# Substitutions in a nanobody against a DUF5659 domain-containing protein

Our target was a DUF5659 domain-containing protein from Bacillaceae: MSVNNIKNQLKTLCYYNNCEITHTFSKDGHPFLKVCCLKNTKTLQVTFVACQTIEYYEDVTKAASIIEKLINE

Our starting binder was this nanobody, numbered sequentially along the chain: EVQLVESGGGLVQPGGSLRLSCAASGFPISYYFMSWVRQAPGKGLEWIGRIMGSVNALYNPSLESLVTISRDNSKNTLYLQMNSLRAEDTATYYCARILRMVGGPPPLGGADVWGQGTTVTVSS

Structure prediction before any mutation:
């Protein structure tokens, strides 16, 4: 999955901006991380499935770049 | 069984460099946040940094210019590169696997597996 496709998916999440939509990214055929956009913010919440760790990103481009590298490595 | 084993510690002169290794077994490190922590003699634990994958690293700001965390997923191994070492960097260095951590500075404890540590001594 390309970084541009990921970026567009993340922009869609921020359009709804209330965590009502969560996008799951897979790695090796399994759920790896989930993303939603926090209500009334531009903040992306990324939840890593295996470890249940949460990271926050304010920049869609940075988040997309990091996600692309993590799922493809 | 899940296990972490640190290696690469030893005696180094001030200004020197050292790379520590943390070999993981029983789980794939590519799916987890991993961290380095150190403890100087008679001191509390000091967090060095954490990493997910090869690109998502966050460091203790006081150490960021001196250290680099990396990993090799094919060897299931975490690394800590340390440069320009000083006497105050003398410590036992531990790697740890992190669960259920919420982002924010600095990460509080959340390690569920620790290694036994490797000792670094910086002395002339």
């Amino acid at each position: 999955m390309s970084v541009n496709n990921i970026k567009n998916q993340l922009k869609t999440l921020c359009y709804y901006n209330n965590c009502e939509i969560t996008h799951t990214f897979s790695k090796d055929g399994h759920p790896f991380l989930k993303v939603c956009c926090l209500k009334n913010t531009k903040t992306l919440q990324v939840t890593f499935v295996a470890c249940q760790t949460i990271e926050y990103y304010e920049d869609v481009t940075k988040a997309a770049s990091i996600i692309e590298k993590l799922i493809n490595e | 069984e899940v296990q972490l084993v640190e290696s690469g510690g030893g005696l180094v002169q001030p200004g020197g460099s050292l790379r520590l290794s943390c070999a993981a077994s029983g789980f794939p490190i590519s799916y987890y946040f991993m961290s380095w922590v150190r403890q100087a003699p008679g001191k509390g634990l000091e967090w060095i940094g954490r990493i997910m994958g090869s690109v998502n690293a966050l460091y203790n700001p006081s150490l960021e210019s001196l250290v680099t965390i990396s990993r090799d997923n094919s060897k299931n191994t975490l690394y800590l590169q340390m440069n320009s070492l000083r006497a105050e960097d003398t410590a036992t260095y531990y790697c740890a696997r992190i669960l259920r951590m919420v982002g924010g500075p600095p990460p509080l404890g959340g390690a569920d597996v620790w290694g036994q540590g490797t000792t670094v001594t910086v002395s002339s």

Every structure and outcome here was computed rather than measured, with the effect of each substitution inferred from a model's assessment of the predicted interface.

## G53→M and R100→L

We began with G53→M in the binder's CDR2 and R100→L in its CDR3, and the predicted binding outcome was a large loss against the starting design. G53 had only grazed target L70 and E73, while R100 had shared a backbone hydrogen bond with target C51. The mutant could not be placed reliably. Methionine may have crowded a spot suited to glycine, but either substitution could have been responsible. The starting design remained the template, meaning the best design so far, on which each new mutant was built.

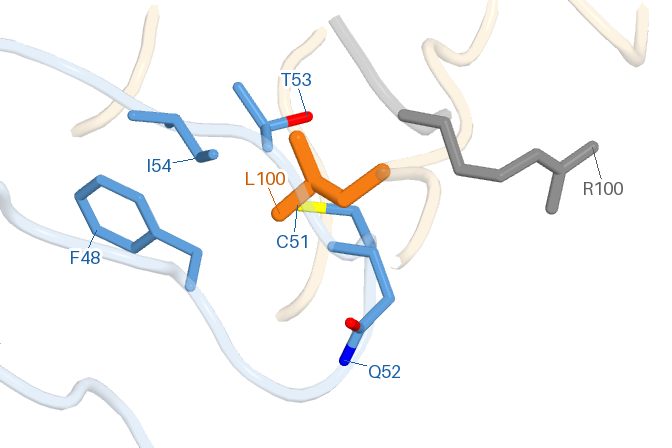
R100→L is overlaid on the template's pose, with the old side chain in gray, the new one in orange, and target F48, C51, Q52, T53 and I54 in blue. Dashes in these pictures mark polar contacts in a single prediction; only those that persist from model to model count as bonds in the text.

## V55→K and R100→Q

With V55→K and R100→Q applied, binding was predicted to be reduced. Binder V55 had rested against target K69, so a lysine there may have brought like charges together. We had no dependable pose in which to check that, and the loss of the arginine could also have contributed.

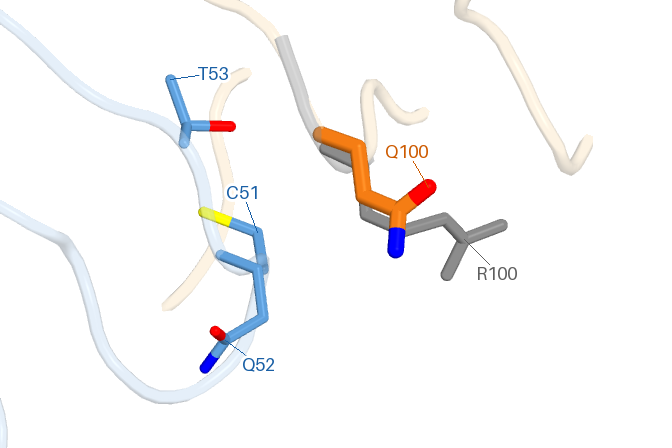
R100→Q is shown with target C51, Q52 and T53.

## S54→G

The computed outcome of S54→G was a complex of about the same stability. Binder S54 had hydrogen-bonded to target E73 through both backbone and side chain. Glycine gave up the hydroxyl but kept the backbone bond, which suggested that the hydroxyl added little. With no gain, the template kept its serine.

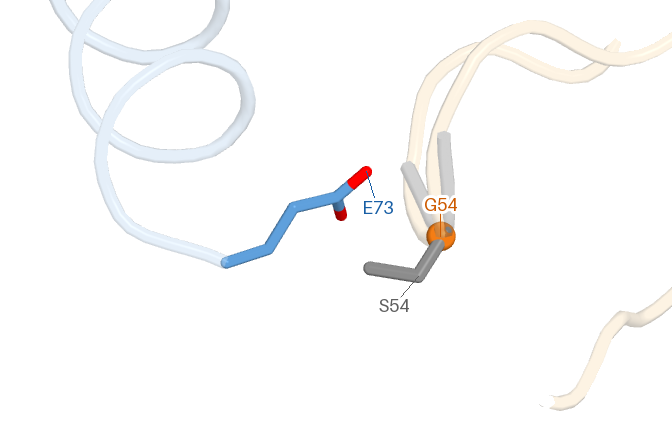
S54→G appears beside target E73.

## V102→K and G103→Y

V102→K with G103→Y was worth a look, because the pair impaired predicted binding. Binder V102 had lain against target I54 and Y56, and G103 had made a backbone-to-backbone hydrogen bond with that same I54. A charge on this hydrophobic patch, or a large ring where the backbones met, could have disturbed the pairing. The model found no convincing arrangement for the mutant, so both explanations stayed open.

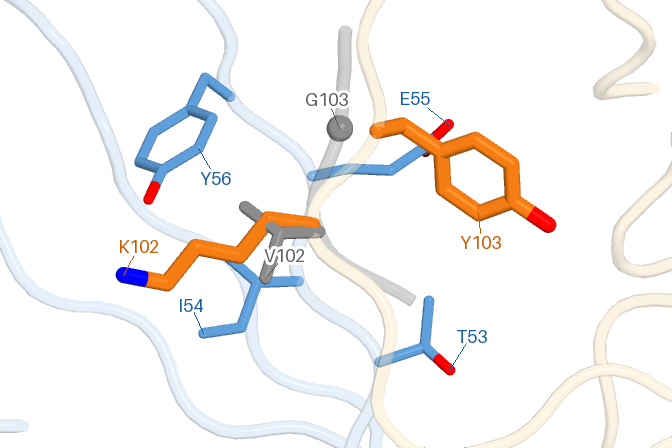
V102→K and G103→Y are shown with target T53, I54, E55 and Y56.

## Y32→V and R100→T

Y32→V with R100→T went down as strongly affinity-reducing in the prediction. Binder Y32, in CDR1, had covered target A50 and C51, right where the backbone of binder R100 bonded to the target. Valine may have been too short to provide that cover, although the mutant's position was uncertain and threonine's share of the loss was unknown.

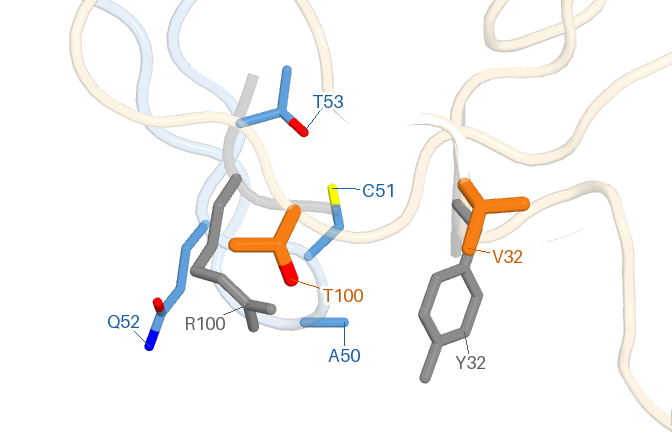
Y32→V and R100→T appear with target A50, C51, Q52 and T53.

## Y32→Q

By the model's reckoning, the Y32→Q mutant was a far weaker binder than the template. Here the tyrosine was replaced alone, and that was enough to leave the nanobody without a well-defined pose. Glutamine offered length and polarity but no ring, so the likely lesson was that target A50 and C51 favored a broad aromatic face.

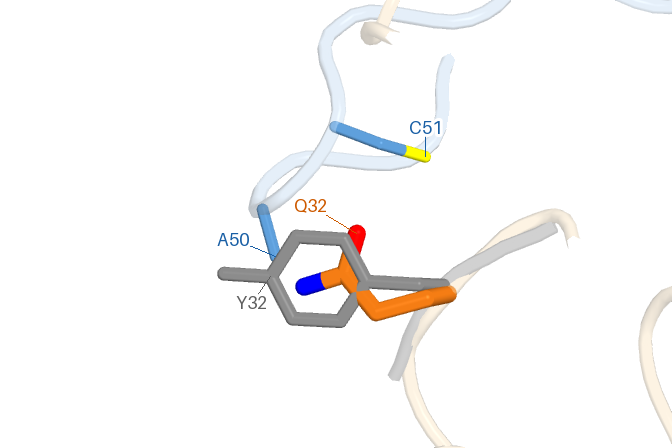
Y32→Q is overlaid on the template's pose beside target A50 and C51.

## M101→A

For M101→A, the predicted binding outcome against the template was a wash. Alanine lost methionine's packing and backbone hydrogen bond with target T53, and binder V102 stopped leaning on target I54. What survived was the backbone pairing between position 101 and target I54. The long side chain therefore seemed dispensable, though the template was left as it stood.

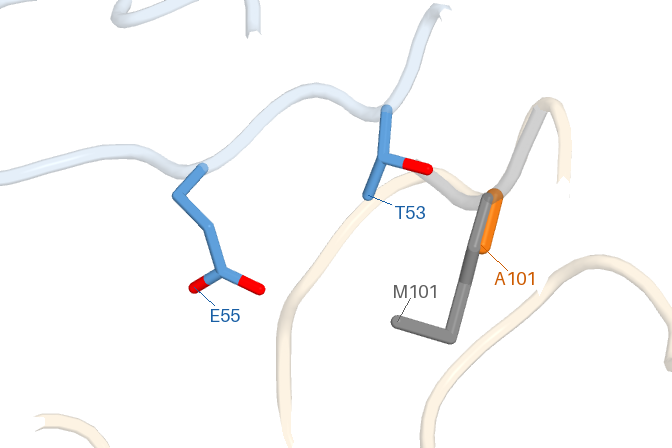
M101→A is shown with target T53 and E55.

## Y31→F and A111→M

With Y31→F and A111→M applied, binding was predicted to be enhanced, and this mutant became the template. Binder Y31 had hydrogen-bonded to target D28 and touched target F32 and A50. Without its hydroxyl, the ring lay against target K27, H30 and F32, and elsewhere binder N56 gained a hydrogen bond to target E55.

Binder position 111 made no lasting contact as either alanine or methionine. That made the repacked ring the more tempting explanation, but the substitutions arrived together, so neither could take sole credit.

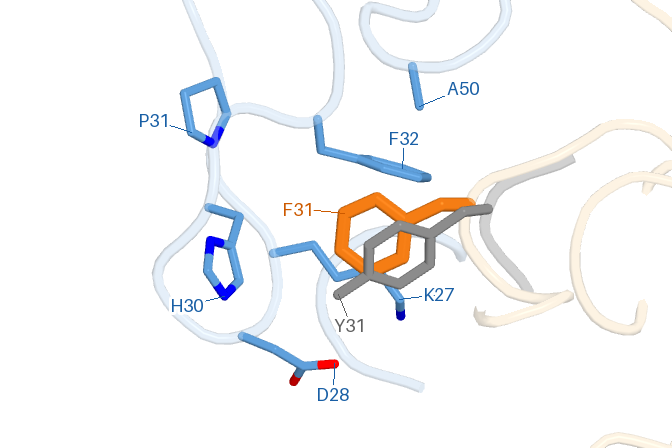
Y31→F appears among target K27, D28, H30, P31, F32 and A50.

## F33→H and M101→Y

The computed outcome of F33→H with M101→Y was a greatly destabilized complex. Binder F33 had pressed against target F48, T53 and E55. Histidine still reached F48 and T53, and traded the packing on E55 for a hydrogen bond. Binder Y101 kept the backbone pairing with target I54 but let go of T53.

Remember that alanine at 101 had shed the same T53 contacts harmlessly. Suspicion thus fell on the smaller, more polar ring at 33, although the bulk of tyrosine could not be ruled out.

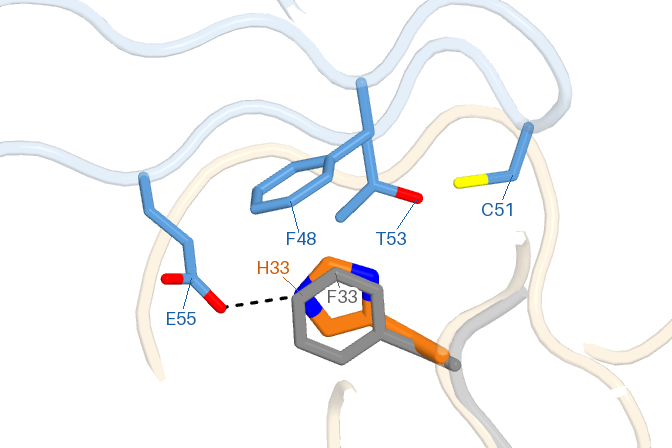
F33→H is shown with target F48, C51, T53 and E55.

## Y32→R and L99→I

Y32→R with L99→I deserved attention, because the pair severely impaired modelled binding. Binder Y32 and L99 had converged on target C51, with the tyrosine also covering target A50. No trustworthy pose emerged for the mutant. Exchanging the ring for a flexible, charged chain was a plausible cause, given what Y32→Q had done, but this mutant alone could not clear isoleucine.

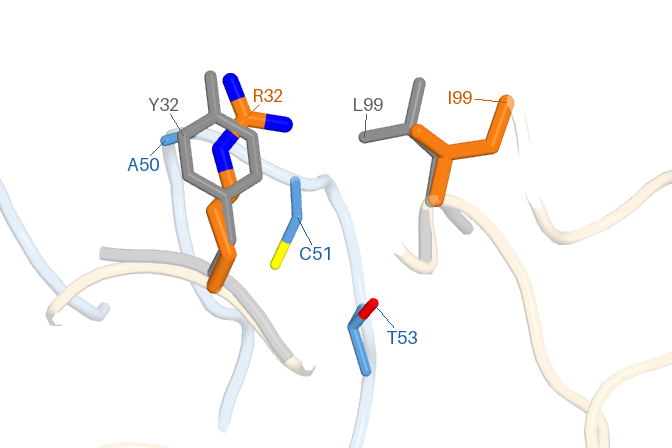
Y32→R and L99→I are overlaid on the template's pose near target A50, C51 and T53.

## F31→Y and V102→R

The model marked F31→Y with V102→R as affinity-reducing. The binder's restored tyrosine regained its hydrogen bond to target D28 and kept target K27 and F32, but lost H30. Binder R102 stayed against target I54 while hydrogen-bonding to Y56 instead of packing on it, and the bond from binder N56 to target E55 disappeared. The new polar contacts apparently did not repay what was lost.

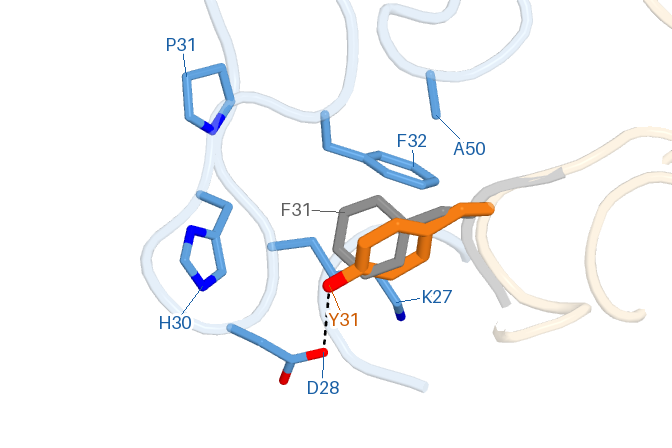
F31→Y is shown among target K27, D28, H30, P31, F32 and A50.

## F31→Y and V102→T

In the model's estimation, the mutant carrying F31→Y and V102→T was a much weaker binder than the template. Binder Y31 again bonded to target D28, this time touching target F32 and A50 and leaving K27 and H30. Binder T102, shaped much like valine, still sat on target I54 and Y56. Each substitution put a hydroxyl on a previously nonpolar side chain, and partly burying those groups may have been costly, though we could not apportion the loss.

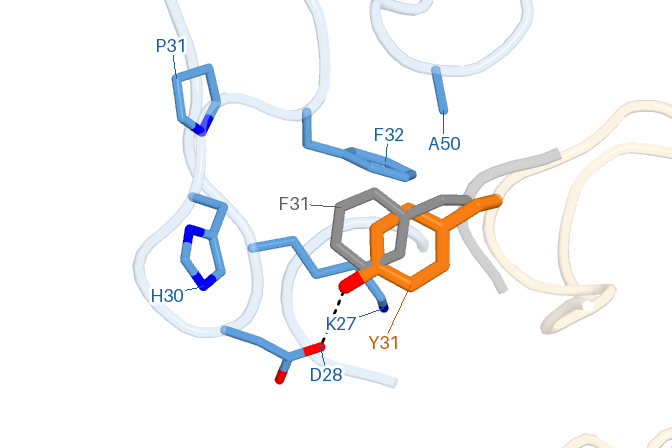
F31→Y appears with target K27, D28, H30, P31, F32 and A50.

## L99→D

For L99→D, the predicted binding outcome relative to the template was a heavy loss. Binder L99 had supplied a hydrophobic contact with target C51, and with aspartate the model could not settle on a binding mode. A short carboxylate was presumably a poor partner for cysteine and expensive to remove from water.

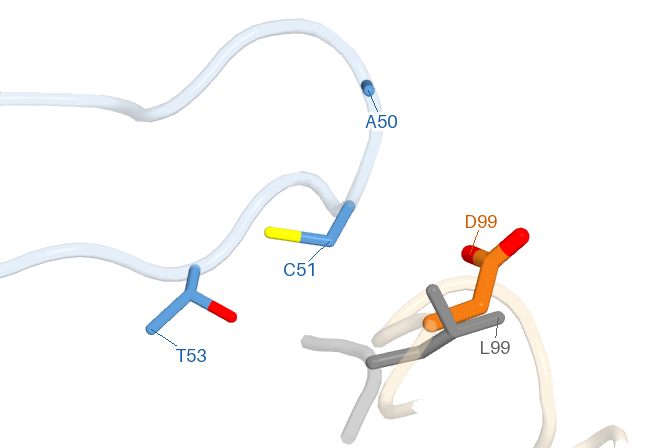
L99→D is shown with target A50, C51 and T53.

## L99→I

With L99→I applied, binding was expected to be maintained, and the template kept its leucine. Isoleucine met target C51 as leucine had, so this position seemed to tolerate a different hydrophobic shape. It also pointed to arginine as the likelier cause of the earlier loss with Y32→R and L99→I.

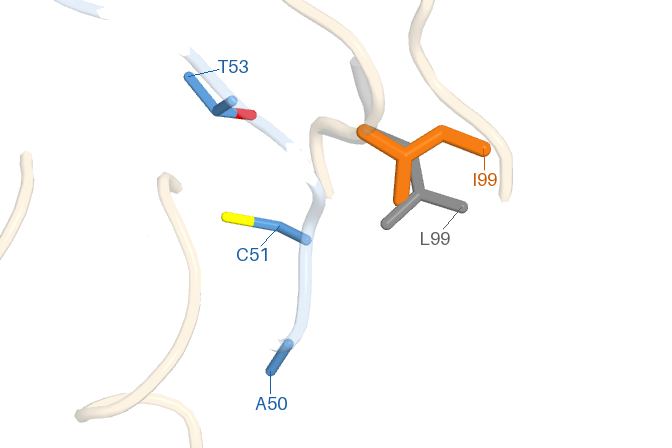
L99→I appears beside target A50, C51 and T53.

## F31→Y and M52→I

The computed outcome of F31→Y with M52→I was a less stable complex. Binder Y31 touched target F32 and A50 but no longer K27 or H30, and binder N56 lost its bond to target E55. Binder I52 preserved methionine's contacts with target F48 and L70, although its branched shape might have fitted differently. Every return to tyrosine at 31 had now accompanied a loss, which argued for phenylalanine without isolating its effect.

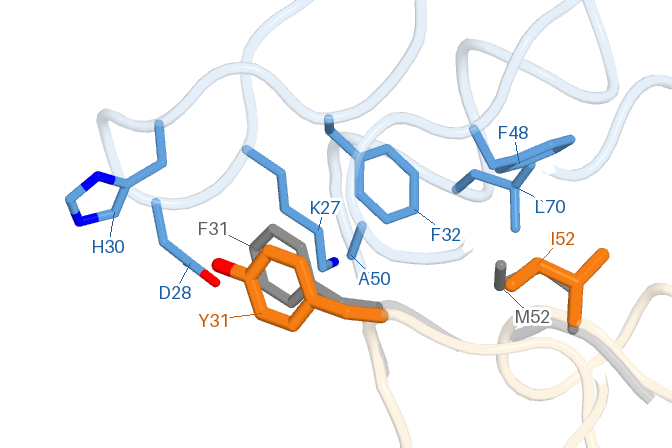
F31→Y and M52→I are shown with target K27, D28, H30, F32, F48, A50 and L70.

## G110→N

G110→N was worth a look, because it improved predicted binding, and it was carried into the template. Neither glycine nor asparagine at this CDR3 position touched the target consistently, so the contacts did not explain the gain. Replacing a flexible glycine might have steadied the loop, but that remained a guess.

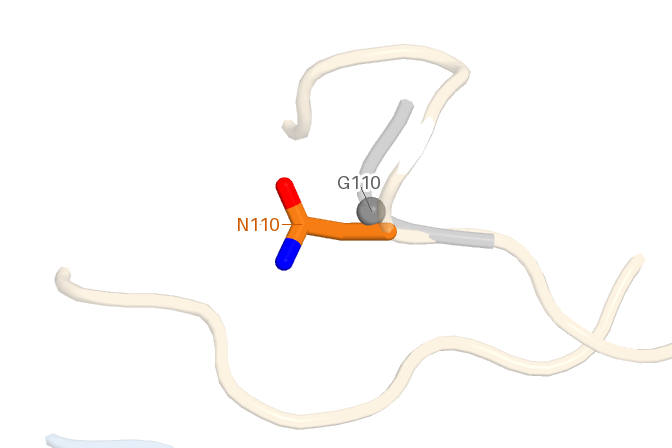
G110→N is shown with no target residue near enough to draw.

## P105→S

P105→S went down as affinity-neutral in the prediction and was not kept. Neither residue had a persistent contact with the target. Evidently the modelled interface did not depend on proline's rigidity at this point in the binder's CDR3.

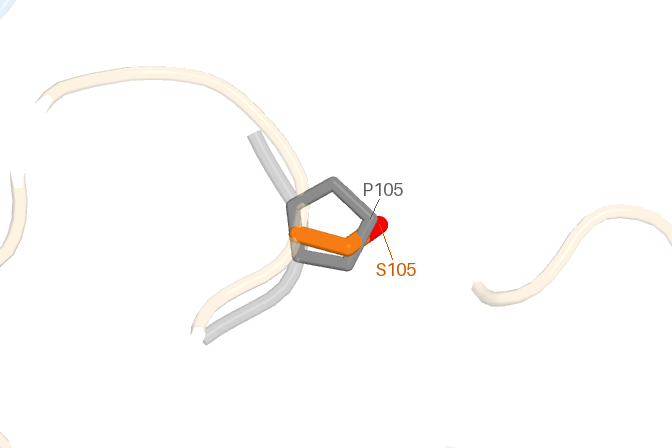
P105→S appears without target residues, none being close enough to include.

## R100→S

By the model's reckoning, the R100→S mutant was a weaker binder than the template. Serine kept both the backbone hydrogen bond to target C51 and the contact that arginine made with target Q52 in this template. The visible loss came elsewhere, as binder F31 parted from target A50.

Leucine, glutamine and threonine at 100 had all appeared in losing pairs, and here the position was changed alone. Arginine's long side chain may have helped seat the loops in a way its direct contacts did not reveal.

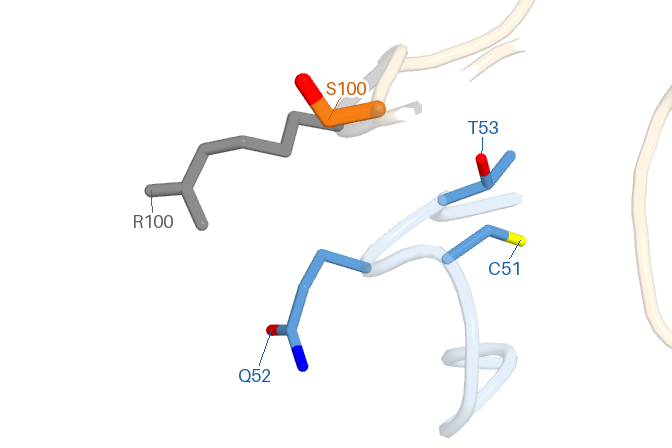
R100→S is shown with target C51, Q52 and T53.

## L99→F and M101→N

For L99→F with M101→N, the predicted binding outcome against the template was a gain, and both substitutions were kept. Binder F99 retained the contact with target C51 and extended to Q52. Binder N101 gave up packing on target T53 but preserved the backbone hydrogen bonds to T53 and I54, while binder N56 lost its bond to target E55.

A larger hydrophobic surface at 99 fitted the earlier results with isoleucine and aspartate, and alanine had suggested that methionine's packing was expendable. Still, neither new residue was tested alone.

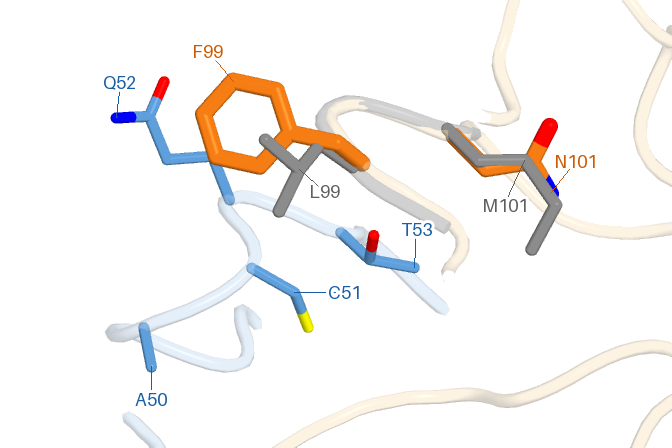
L99→F and M101→N appear with target A50, C51, Q52 and T53.

## Y31→F, L99→F, M101→N, G110→N and A111→M together

That mutant was the best of the series, predicted to bind far better than the starting design, with moderate confidence in its modelled interface.

Its sequence was: EVQLVESGGGLVQPGGSLRLSCAASGFPISFYFMSWVRQAPGKGLEWIGRIMGSVNALYNPSLESLVTISRDNSKNTLYLQMNSLRAEDTATYYCARIFRNVGGPPPLGNMDVWGQGTTVTVSS

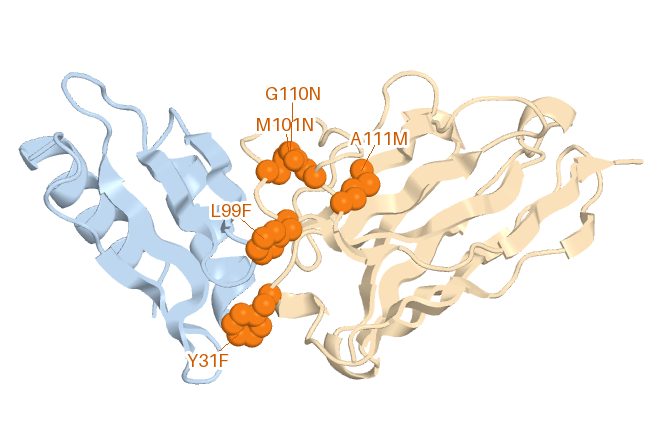
The whole final complex is shown with the target in pale blue, the binder in pale orange, and the side chains that differ from the start as orange spheres.

So what did this target want from a binder? The predictions favored a CDR3 whose backbone, at positions 100, 101 and 103, paired with the target stretch from C51 to I54. Along that loop they preferred a hydrophobic residue at 99, phenylalanine in the best design, with arginine at 100, valine at 102 and glycine at 103. Position 101 accepted smaller side chains, and asparagine at 110 helped without a lasting contact.

In CDR1, they favored a run of aromatic rings: F31 against target K27, H30, F32 and A50; Y32 over target A50 and C51; and F33 on target F48, T53 and E55. In CDR2, the best design kept hydrophobic M52 against target F32, F48 and L70, V55 against target K69, and S54 bonded to target E73. Binder R50 formed a salt bridge with target E55, though no mutant tested it.

The clearest things to avoid, on these predictions, were removing the binder's ring at 32, putting an acid at 99 and shortening R100. Paired substitutions also cast doubt on greater polarity at 31, 33, 55 and 102, and on bulk in place of G53 or G103. Overall, the model favored preserving the backbone pairing and surrounding it with aromatic and hydrophobic packing.